The target is an HPr domain-containing protein from Paenibacillus.

Target sequence: MQRTTQIGWEISKTANQFKSSCVLKFGTVAVDAKSILSVFVTLADQQQYELYVIGPDAEEAKRAMSDLFARYDLSYVIK

Starting nanobody, numbered sequentially along the chain: QVQLQESGGGLVQAGGSLRLSCAASGRTSSIDVLGWYRQAPGKERELVATISSDGSLIYADSVRGRFTIARDNAKNTVYLQMNSLNPEDTAVYYCNALRVNFARQTAEHYWGQGTQVTVSS

The two are predicted to dock like this:
Amino acid sequence: MQRTTQIGWEISKTANQFKSSCVLKFGTVAVDAKSILSVFVTLADQQQYELYVIGPDAEEAKRAMSDLFARYDLSYVIK
Amino acid sequence: QVQLQESGGGLVQAGGSLRLSCAASGRTSSIDVLGWYRQAPGKERELVATISSDGSLIYADSVRGRFTIARDNAKNTVYLQMNSLNPEDTAVYYCNALRVNFARQTAEHYWGQGTQVTVSS
């Protein structure tokens, strides 16, 4: 099922607020959450997501992304 | 606004190859991503490969090294070369086009009808 346009834009916008690398993984595919095109590619599927965050502000980025995923009731695991 | 027509599916023995084609027509100048997804019986549809207008490529790890995505911009056509096929690759393969309108913050996916790929052992 297709994801809402709002979710995709918020993922990319939120990830871009931080210096840390934000990788969104689903199945055997991993994409840069800062890239809006890559995010919308992932939103064509109905899968459980994994979020990888590495960088100087990683804890802040993890919190913001976790809050976003919870707000939209997305299935995810922070790594 | 975008029509997608797949071709190239069929029956092939394990170890064989197939090349899928997807021709895009209609308002194709604003397509941001072209790609392939697949759905096997009883499974969720999964991403196989994409090629973006910014040059980015995405491959599922399950097909990396065996499948190659390429596009012909003059023909608005995307290809999926599938080598070293195995029975787990059996699925309906769908072409997808993604258009993003940055000013309106909208995104649309356009889907083809799908083409069956069957790999016999």
């Amino acid at each position: 099922m297709q994801r809402t346009t709002q979710i995709g834009w918020e993922i990319s916008k939120t990830a871009n607020q931080f210096k840390s690398s934000c990788v969104l993984k689903f199945g055997t595919v991993a994409v840069d959450a800062k890239s809006i095109l890559s995010v919308f590619v992932t939103l064509a599927d109905q899968q459980q997501y994994e979020l990888y965050v590495i960088g100087p502000d990683a804890e802040e980025a993890k919190r913001a992304m976790s809050d976003l995923f919870a707000r939209y009731d997305l299935s995810y695991v922070i790594k | 606004q975008v029509q997608l027509q797949e071709s190239g599916g069929g029956l092939v023995q394990a170890g064989g190859s197939l090349r899928l084609s997807c021709a895009a027509s209609g308002r194709t100048s604003s397509i941001d991503v072209l790609g392939w997804y697949r759905q096997a019986p009883g499974k969720e549809r999964e991403l196989v490969a994409t090629i973006s207008s910014d040059g980015s490529l995405i491959y599922a790890d399950s097909v990396r090294g065996r499948f190659t995505i390429a596009r012909d911009n003059a023909k608005n056509t995307v290809y999926l070369q599938m080598n070293s096929l195995n029975p787990e690759d059996t699925a309906v393969y769908y072409c997808n086009a993604l258009r993003v309108n940055f000013a309106r913050q909208t995104a649309e996916h356009y889907w083809g009808q799908g083409t069956q790929v069957t790999v016999s052992s």

All structures and binding outcomes here are computed predictions, not measurements.

## Candidate 1: position 107

Ala107, in the binder's CDR3 loop, rests against target Phe40. Changing Ala107 to Met makes the modelled interaction stronger, and this candidate becomes the parent sequence.

Met107 keeps Phe40 and also reaches target Thr4, so its longer, flexible side chain may fill space that alanine leaves empty. The pose shifts too: among other changes, binder Val100 gains Phe40, while binder Tyr37 loses its contacts with target Val41 and Ala44.

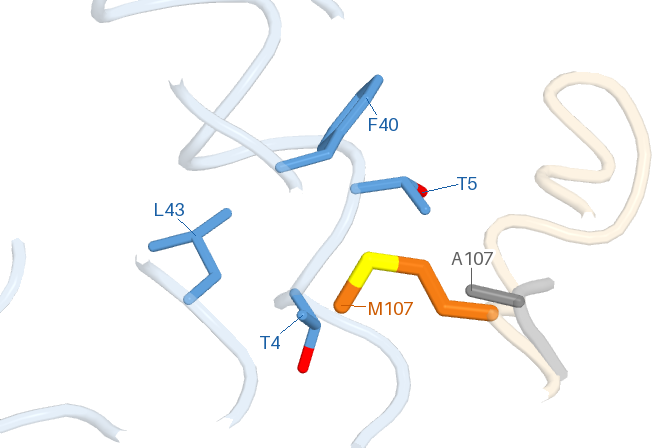
Ala107 to Met near target Thr4 and Phe40, with the old binder laid onto the new pose, the old side chain gray, the new one orange and target residues blue. Throughout, dashed lines are the polar contacts of just the one model drawn; the text goes by what most predictions agree on, which may be fewer bonds.

## Candidate 2: positions 58, 105 and 106

This candidate combines Ile58 to Trp, Gln105 to Tyr and Thr106 to Gln. In CDR2, Ile58 contacts target Val31, Ser38 and Val41. Gln105 makes a backbone hydrogen bond to target Thr5, which Thr106 only grazes.

Predicted binding is much weaker, with no reliable pose. The bulky tryptophan may not fit where isoleucine sits, but any of the three substitutions could be responsible.

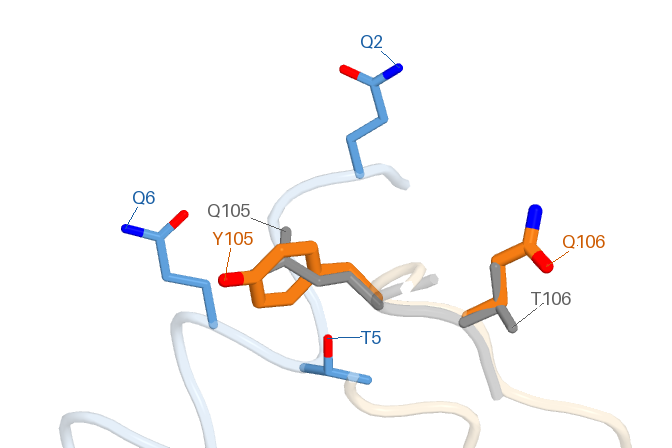
Gln105 to Tyr and Thr106 to Gln, laid onto the parent pose near target Gln2, Thr5 and Gln6.

## Candidate 3: positions 33, 54 and 100

Val33 to Trp, Asp54 to Tyr and Val100 to Leu alter one residue in each CDR. The original residues touch target Val41, Leu37 and Phe40, respectively.

The modelled interaction gets far weaker, and the binder cannot be placed with confidence. All three side chains grow while facing the same target helix, so crowding is a plausible cause.

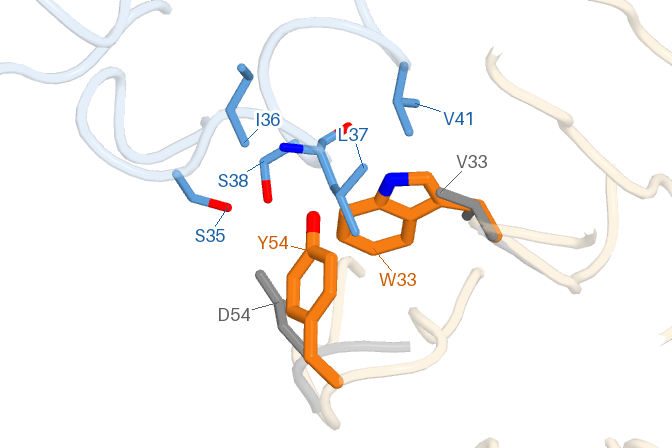
Val33 to Trp and Asp54 to Tyr, laid onto the parent pose beside target Leu37 and Val41.

## Candidate 4: positions 52 and 98

Binder Ser52 lies against target Leu37, and binder Leu98 against target Phe40. With Ser52 to Leu and Leu98 to Asp, predicted binding is much weaker.

No dependable pose emerges. Burying a carboxylate beside a phenyl ring is generally costly, although the extra bulk at 52 could also contribute.

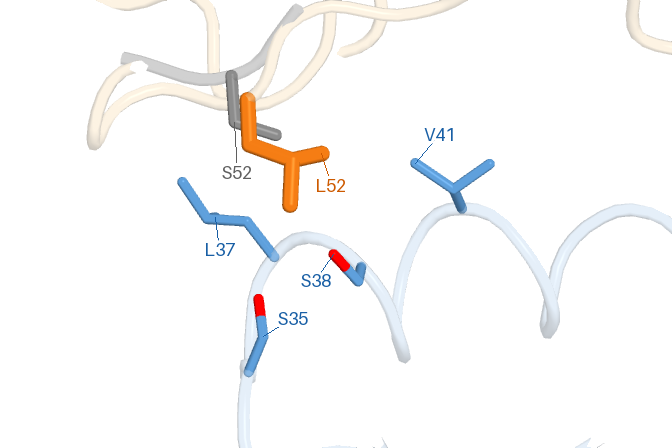
Ser52 to Leu, laid onto the parent pose near target Leu37, Ser38 and Val41.

## Candidate 5: position 105

Gln105 to Met replaces the binder residue whose backbone hydrogen-bonds to target Thr5. The modelled interaction gets stronger, and Met105 joins the parent sequence.

The methionine contacts target Met1, Thr5 and Trp9, and its backbone pairs with that of target Gln2, while binder Met107 lets go of Thr4. Methionine is about as long as glutamine but nonpolar, which probably suits the Trp9 ring better.

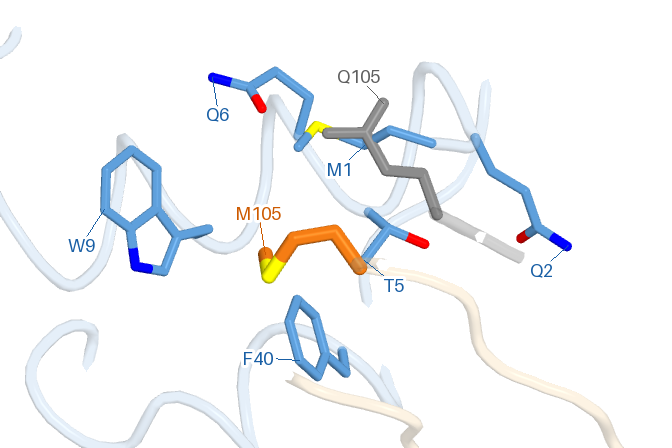
Gln105 to Met among target Met1, Gln2, Thr5 and Trp9.

## Candidate 6: positions 98 and 109

Here Leu98 to Met accompanies His109 to Phe, both in CDR3. Leu98 touches target Phe40, whereas His109 has no consistent partner. Predicted binding is weaker.

Met98 reaches both Phe40 and Val41 on the target, but Phe109 finds no lasting contact, and binder Phe102 loses target Ile36. This candidate cannot separate the effects of its two substitutions.

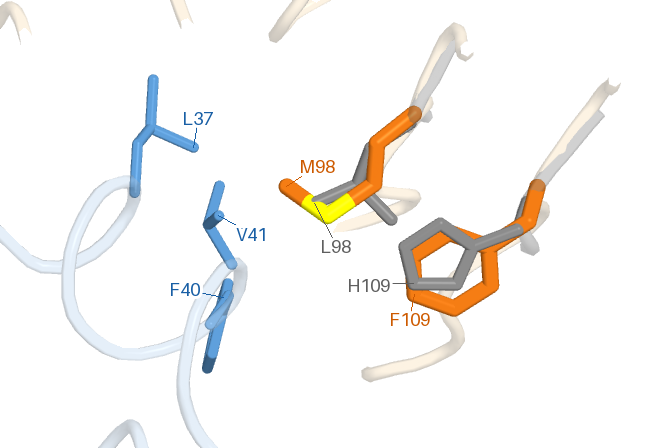
Leu98 to Met and His109 to Phe, with target Leu37, Phe40 and Val41.

## Candidate 7: position 98

Leu98 to Val shortens a side chain that leans on target Phe40. Predicted binding is essentially unchanged, and the parent sequence keeps leucine.

Val98 touches target Val41 instead, while binder Ile58 trades Val41 for target Val29. One set of nonpolar contacts seems to replace another of similar value.

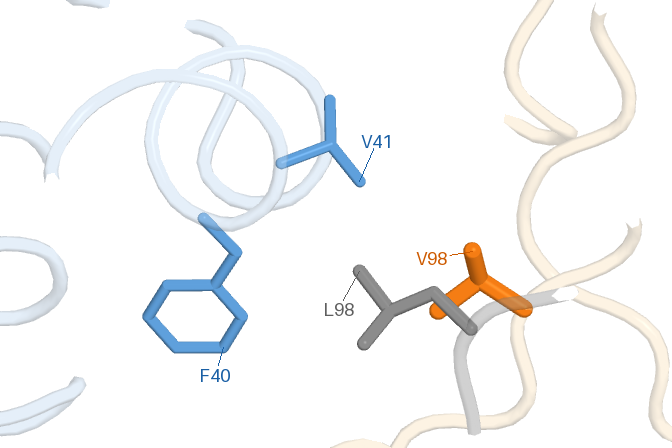
Leu98 to Val beside target Phe40 and Val41.

## Candidate 8: position 109

His109 to Phe now comes alone, at a position with no stable target contact in the parent sequence. The modelled interaction gets weaker, so histidine stays.

Phe109 does reach target Ala44, and the contacts do not explain the decline. An added contact need not improve a prediction.

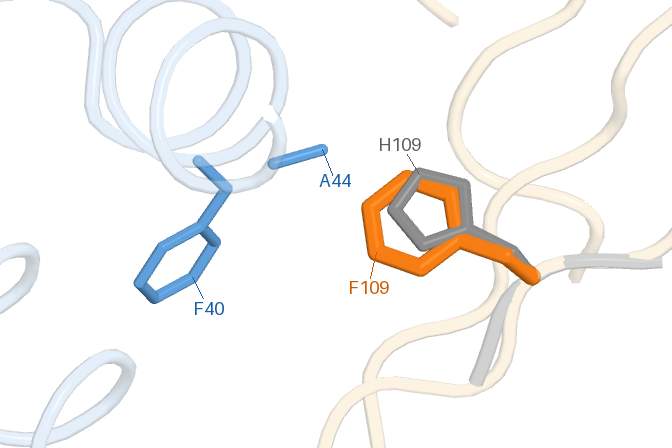
His109 to Phe near target Phe40 and Ala44.

## Candidate 9: positions 59 and 109

This candidate pairs Tyr59 to Gln with His109 to Phe. Tyr59, in CDR2, only brushes target Thr28, and His109 lacks a regular partner. Predicted binding is much stronger, and both substitutions enter the parent sequence.

Gln59 still only brushes Thr28, but Phe109 now lies against target Leu43 and Ala44. The binder's framework also engages: Tyr37 touches Ala44, Arg45 forms a salt bridge with target Asp45, and Ser62 hydrogen-bonds to Thr28. Binder Ser52 and Asp54 lose contacts with target Leu37 and Ser35, respectively.

Since Phe109 alone is unfavorable, Gln59 matters here, perhaps by letting the binder settle differently. Its effect without Phe109 is untested.

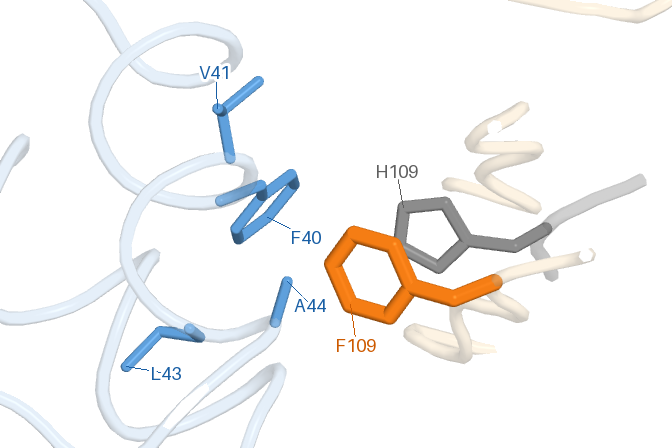
His109 to Phe with target Phe40, Val41, Leu43 and Ala44.

## Candidate 10: positions 32, 53 and 54

The substitutions are Asp32 to Asn in CDR1, and Ser53 to Asp and Asp54 to Gly in CDR2. Of the old residues, only Asp32 consistently touches the target, at Leu37. The modelled interaction gets stronger, and all three are carried forward.

Asn32 keeps Leu37, while positions 53 and 54 remain unengaged. Binder Val33 gains Leu37, binder Asp61 adds a backbone hydrogen bond to target Thr28, and binder Met105 switches its backbone pairing from target Gln2 to Thr5. Removing a charge beside leucine may help, as may a more flexible CDR2, but neither is isolated.

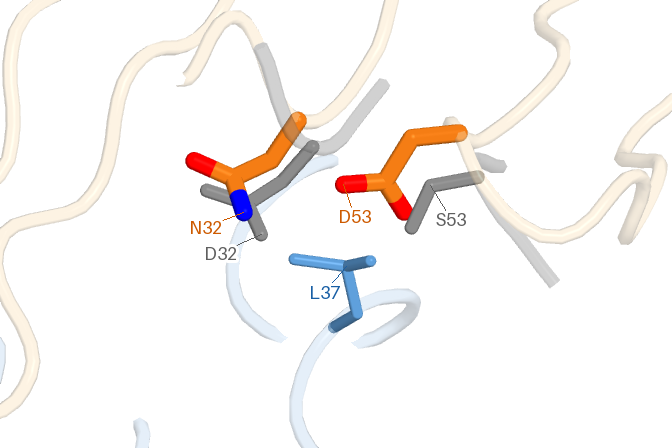
Asp32 to Asn and Ser53 to Asp, shown with target Leu37.

## Candidate 11: position 33

Val33 to Ala trims a binder side chain that spans target Leu37 and Val41. Predicted binding is weaker.

Alanine scarcely reaches Val41. Although some framework and CDR2 contacts appear, binder Met105 and Met107 lose their backbone pairing with target Thr5 and Arg3. Valine's branched side chain probably covers this nonpolar helix surface in a way that a single methyl cannot.

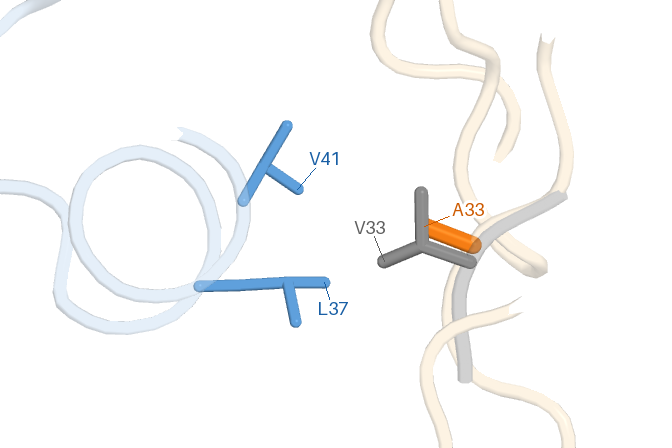
Val33 to Ala facing target Leu37 and Val41.

## Candidate 12: positions 102, 105 and 106

Phe102 to Arg, Met105 to Arg and Thr106 to Ala all fall in CDR3. Phe102 skims target Trp9 and Phe40, Met105 contacts Trp9 and hydrogen-bonds through its backbone to target Thr5, and Thr106 touches target Gln2.

The modelled interaction gets far weaker, leaving no trustworthy pose. Two new positive charges near an aromatic patch may be hard to accommodate, and alanine may give up the Gln2 contact.

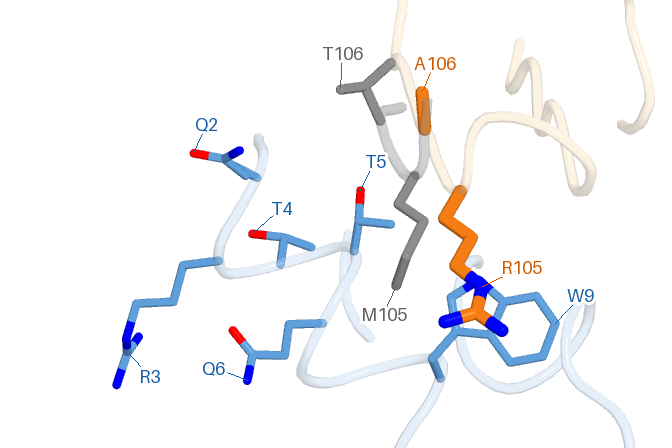
Met105 to Arg and Thr106 to Ala near target Gln2, Thr5 and Trp9.

## Candidate 13: position 102

Phe102 to Arg, on its own, replaces a ring in light contact with target Trp9 and Phe40. Predicted binding is weaker.

Arg102 makes no persistent contact, suggesting that even a marginal aromatic contact has value. The decline is smaller than in candidate 12, so the substitutions at 105 and 106 probably account for part of that loss.

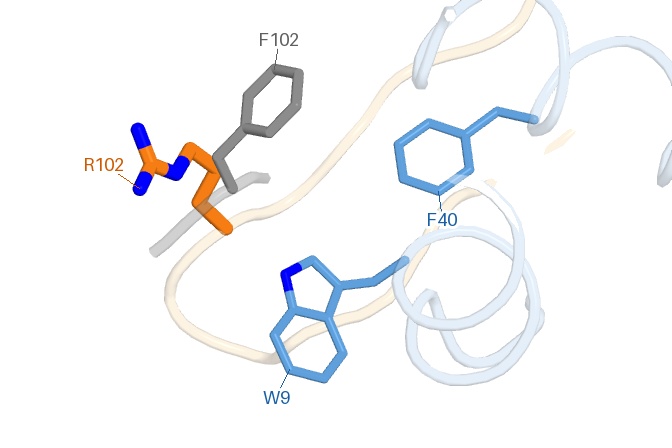
Phe102 to Arg with target Trp9 and Phe40.

## Candidate 14: positions 52 and 98

Ser52 to Asn is combined with Leu98 to Phe. Ser52 just grazes target Leu37, while Leu98 sits against target Phe40 and Val41. The modelled interaction gets much weaker.

Asn52 contacts Leu37 and Phe98 keeps both partners, but binder Val33 loses Leu37, and binder Tyr37 and Trp111 lose target Ala44. The larger ring may wedge the surfaces apart, though a role for Asn52 cannot be excluded.

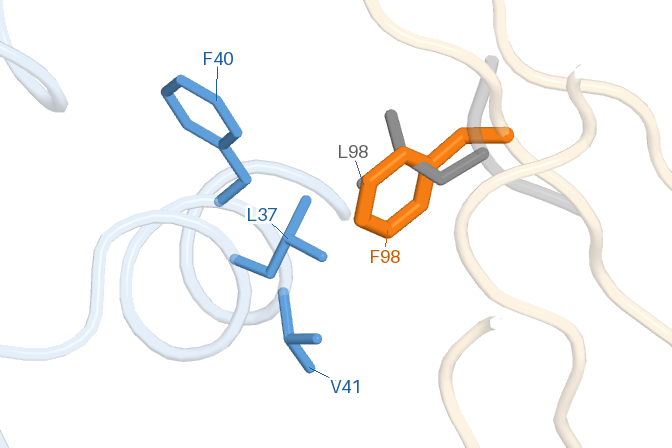
Leu98 to Phe beside target Leu37, Phe40 and Val41.

## Candidate 15: position 109

Binder Phe109 contacts target Arg3, Leu43 and Ala44. After changing Phe109 to Leu, predicted binding is much weaker.

Leucine retains only Ala44. A few contacts form elsewhere, but binder Val33, Tyr37 and Leu98 lose target Leu37, Ala44 and Val41, respectively. In this parent sequence, nonpolar character alone seems insufficient, and the ring's reach and shape probably matter.

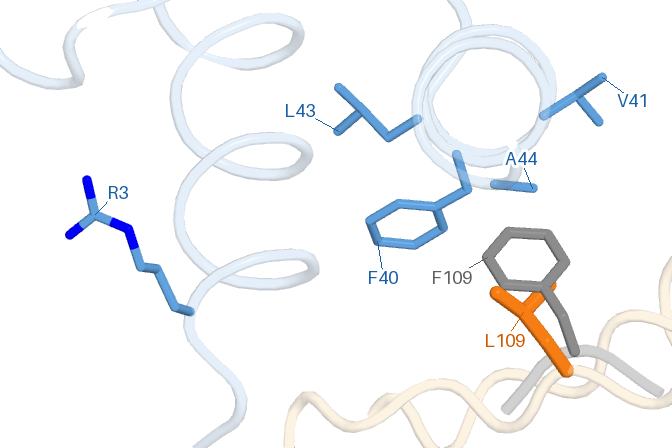
Phe109 to Leu near target Arg3, Leu43 and Ala44.

## Candidate 16: position 33

Val33 to Ser puts a small polar residue where valine meets target Leu37 and Val41. The modelled interaction gets weaker.

Serine makes only glancing contact with Val41, although binder Tyr37 gains a hydrogen bond to that residue's backbone. As with alanine, the likely cost is lost nonpolar coverage of the helix.

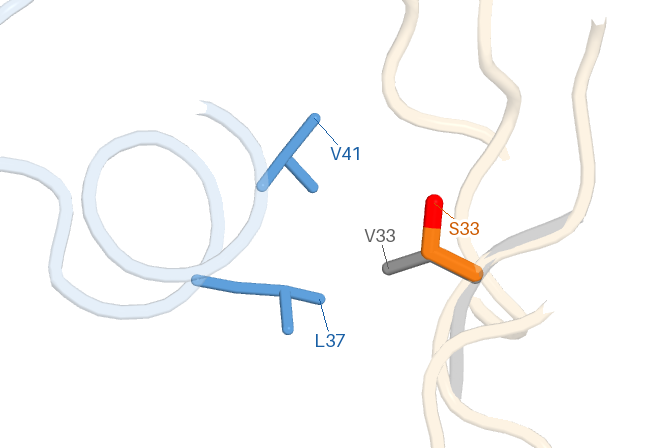
Val33 to Ser facing target Leu37 and Val41.

## Candidate 17: position 98

Leu98 to Arg changes the binder residue lying against target Phe40 and Val41. Predicted binding is far weaker, and no pose can be assigned reliably.

A long, charged side chain probably cannot be buried against this nonpolar surface. That reading agrees with the tolerance for valine and with the result for the candidate containing Asp98.

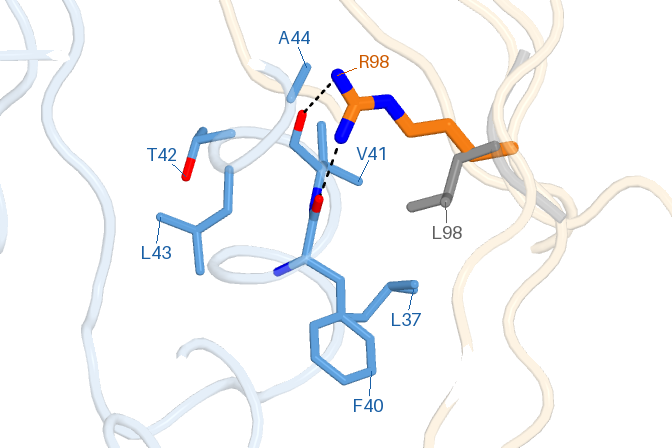
Leu98 to Arg with target Leu37, Phe40, Val41 and Ala44.

## The resulting design

Candidate 10 is the best overall, with a confidently modelled interface and much stronger predicted binding than the starting nanobody. It carries Asp32 to Asn, Ser53 to Asp, Asp54 to Gly, Tyr59 to Gln, Gln105 to Met, Ala107 to Met and His109 to Phe.

Final sequence: QVQLQESGGGLVQAGGSLRLSCAASGRTSSINVLGWYRQAPGKERELVATISDGGSLIQADSVRGRFTIARDNAKNTVYLQMNSLNPEDTAVYYCNALRVNFARMTMEFYWGQGTQVTVSS

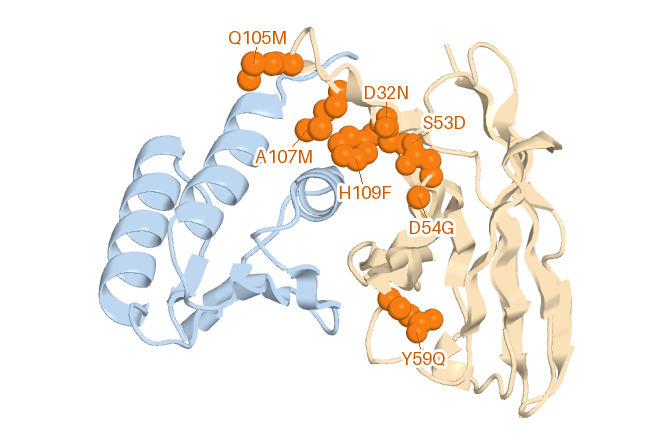
The whole final complex, with the target pale blue, the binder pale orange and side chains that differ from the start as orange spheres.

## What this target wants from a binder

The predictions favor well-fitted nonpolar side chains over the target's helical residues Leu37, Phe40, Val41, Leu43 and Ala44. On the binder, that means valine at 33, leucine or valine at 98, and phenylalanine at 109 when Gln59 accompanies it. Ile58 and Val100 also cover this surface, though neither is varied alone.

Near the target's N-terminus, the predictions favor methionine at binder positions 105 and 107. Their side chains meet target Trp9 and Phe40, respectively, while their backbones pair with target Thr5 and Arg3. Polar framework contacts complete the modelled interface, with binder Arg45 at target Asp45 and binder Asp61 and Ser62 at target Thr28.

The predictions disfavor arginine at binder positions 98 and 102, shrinking Val33, and replacing Phe109 with leucine. Combinations that put large aromatic residues at 33, 58 or 98, or a charge at 105, also fare poorly, although no single substitution in them can be blamed.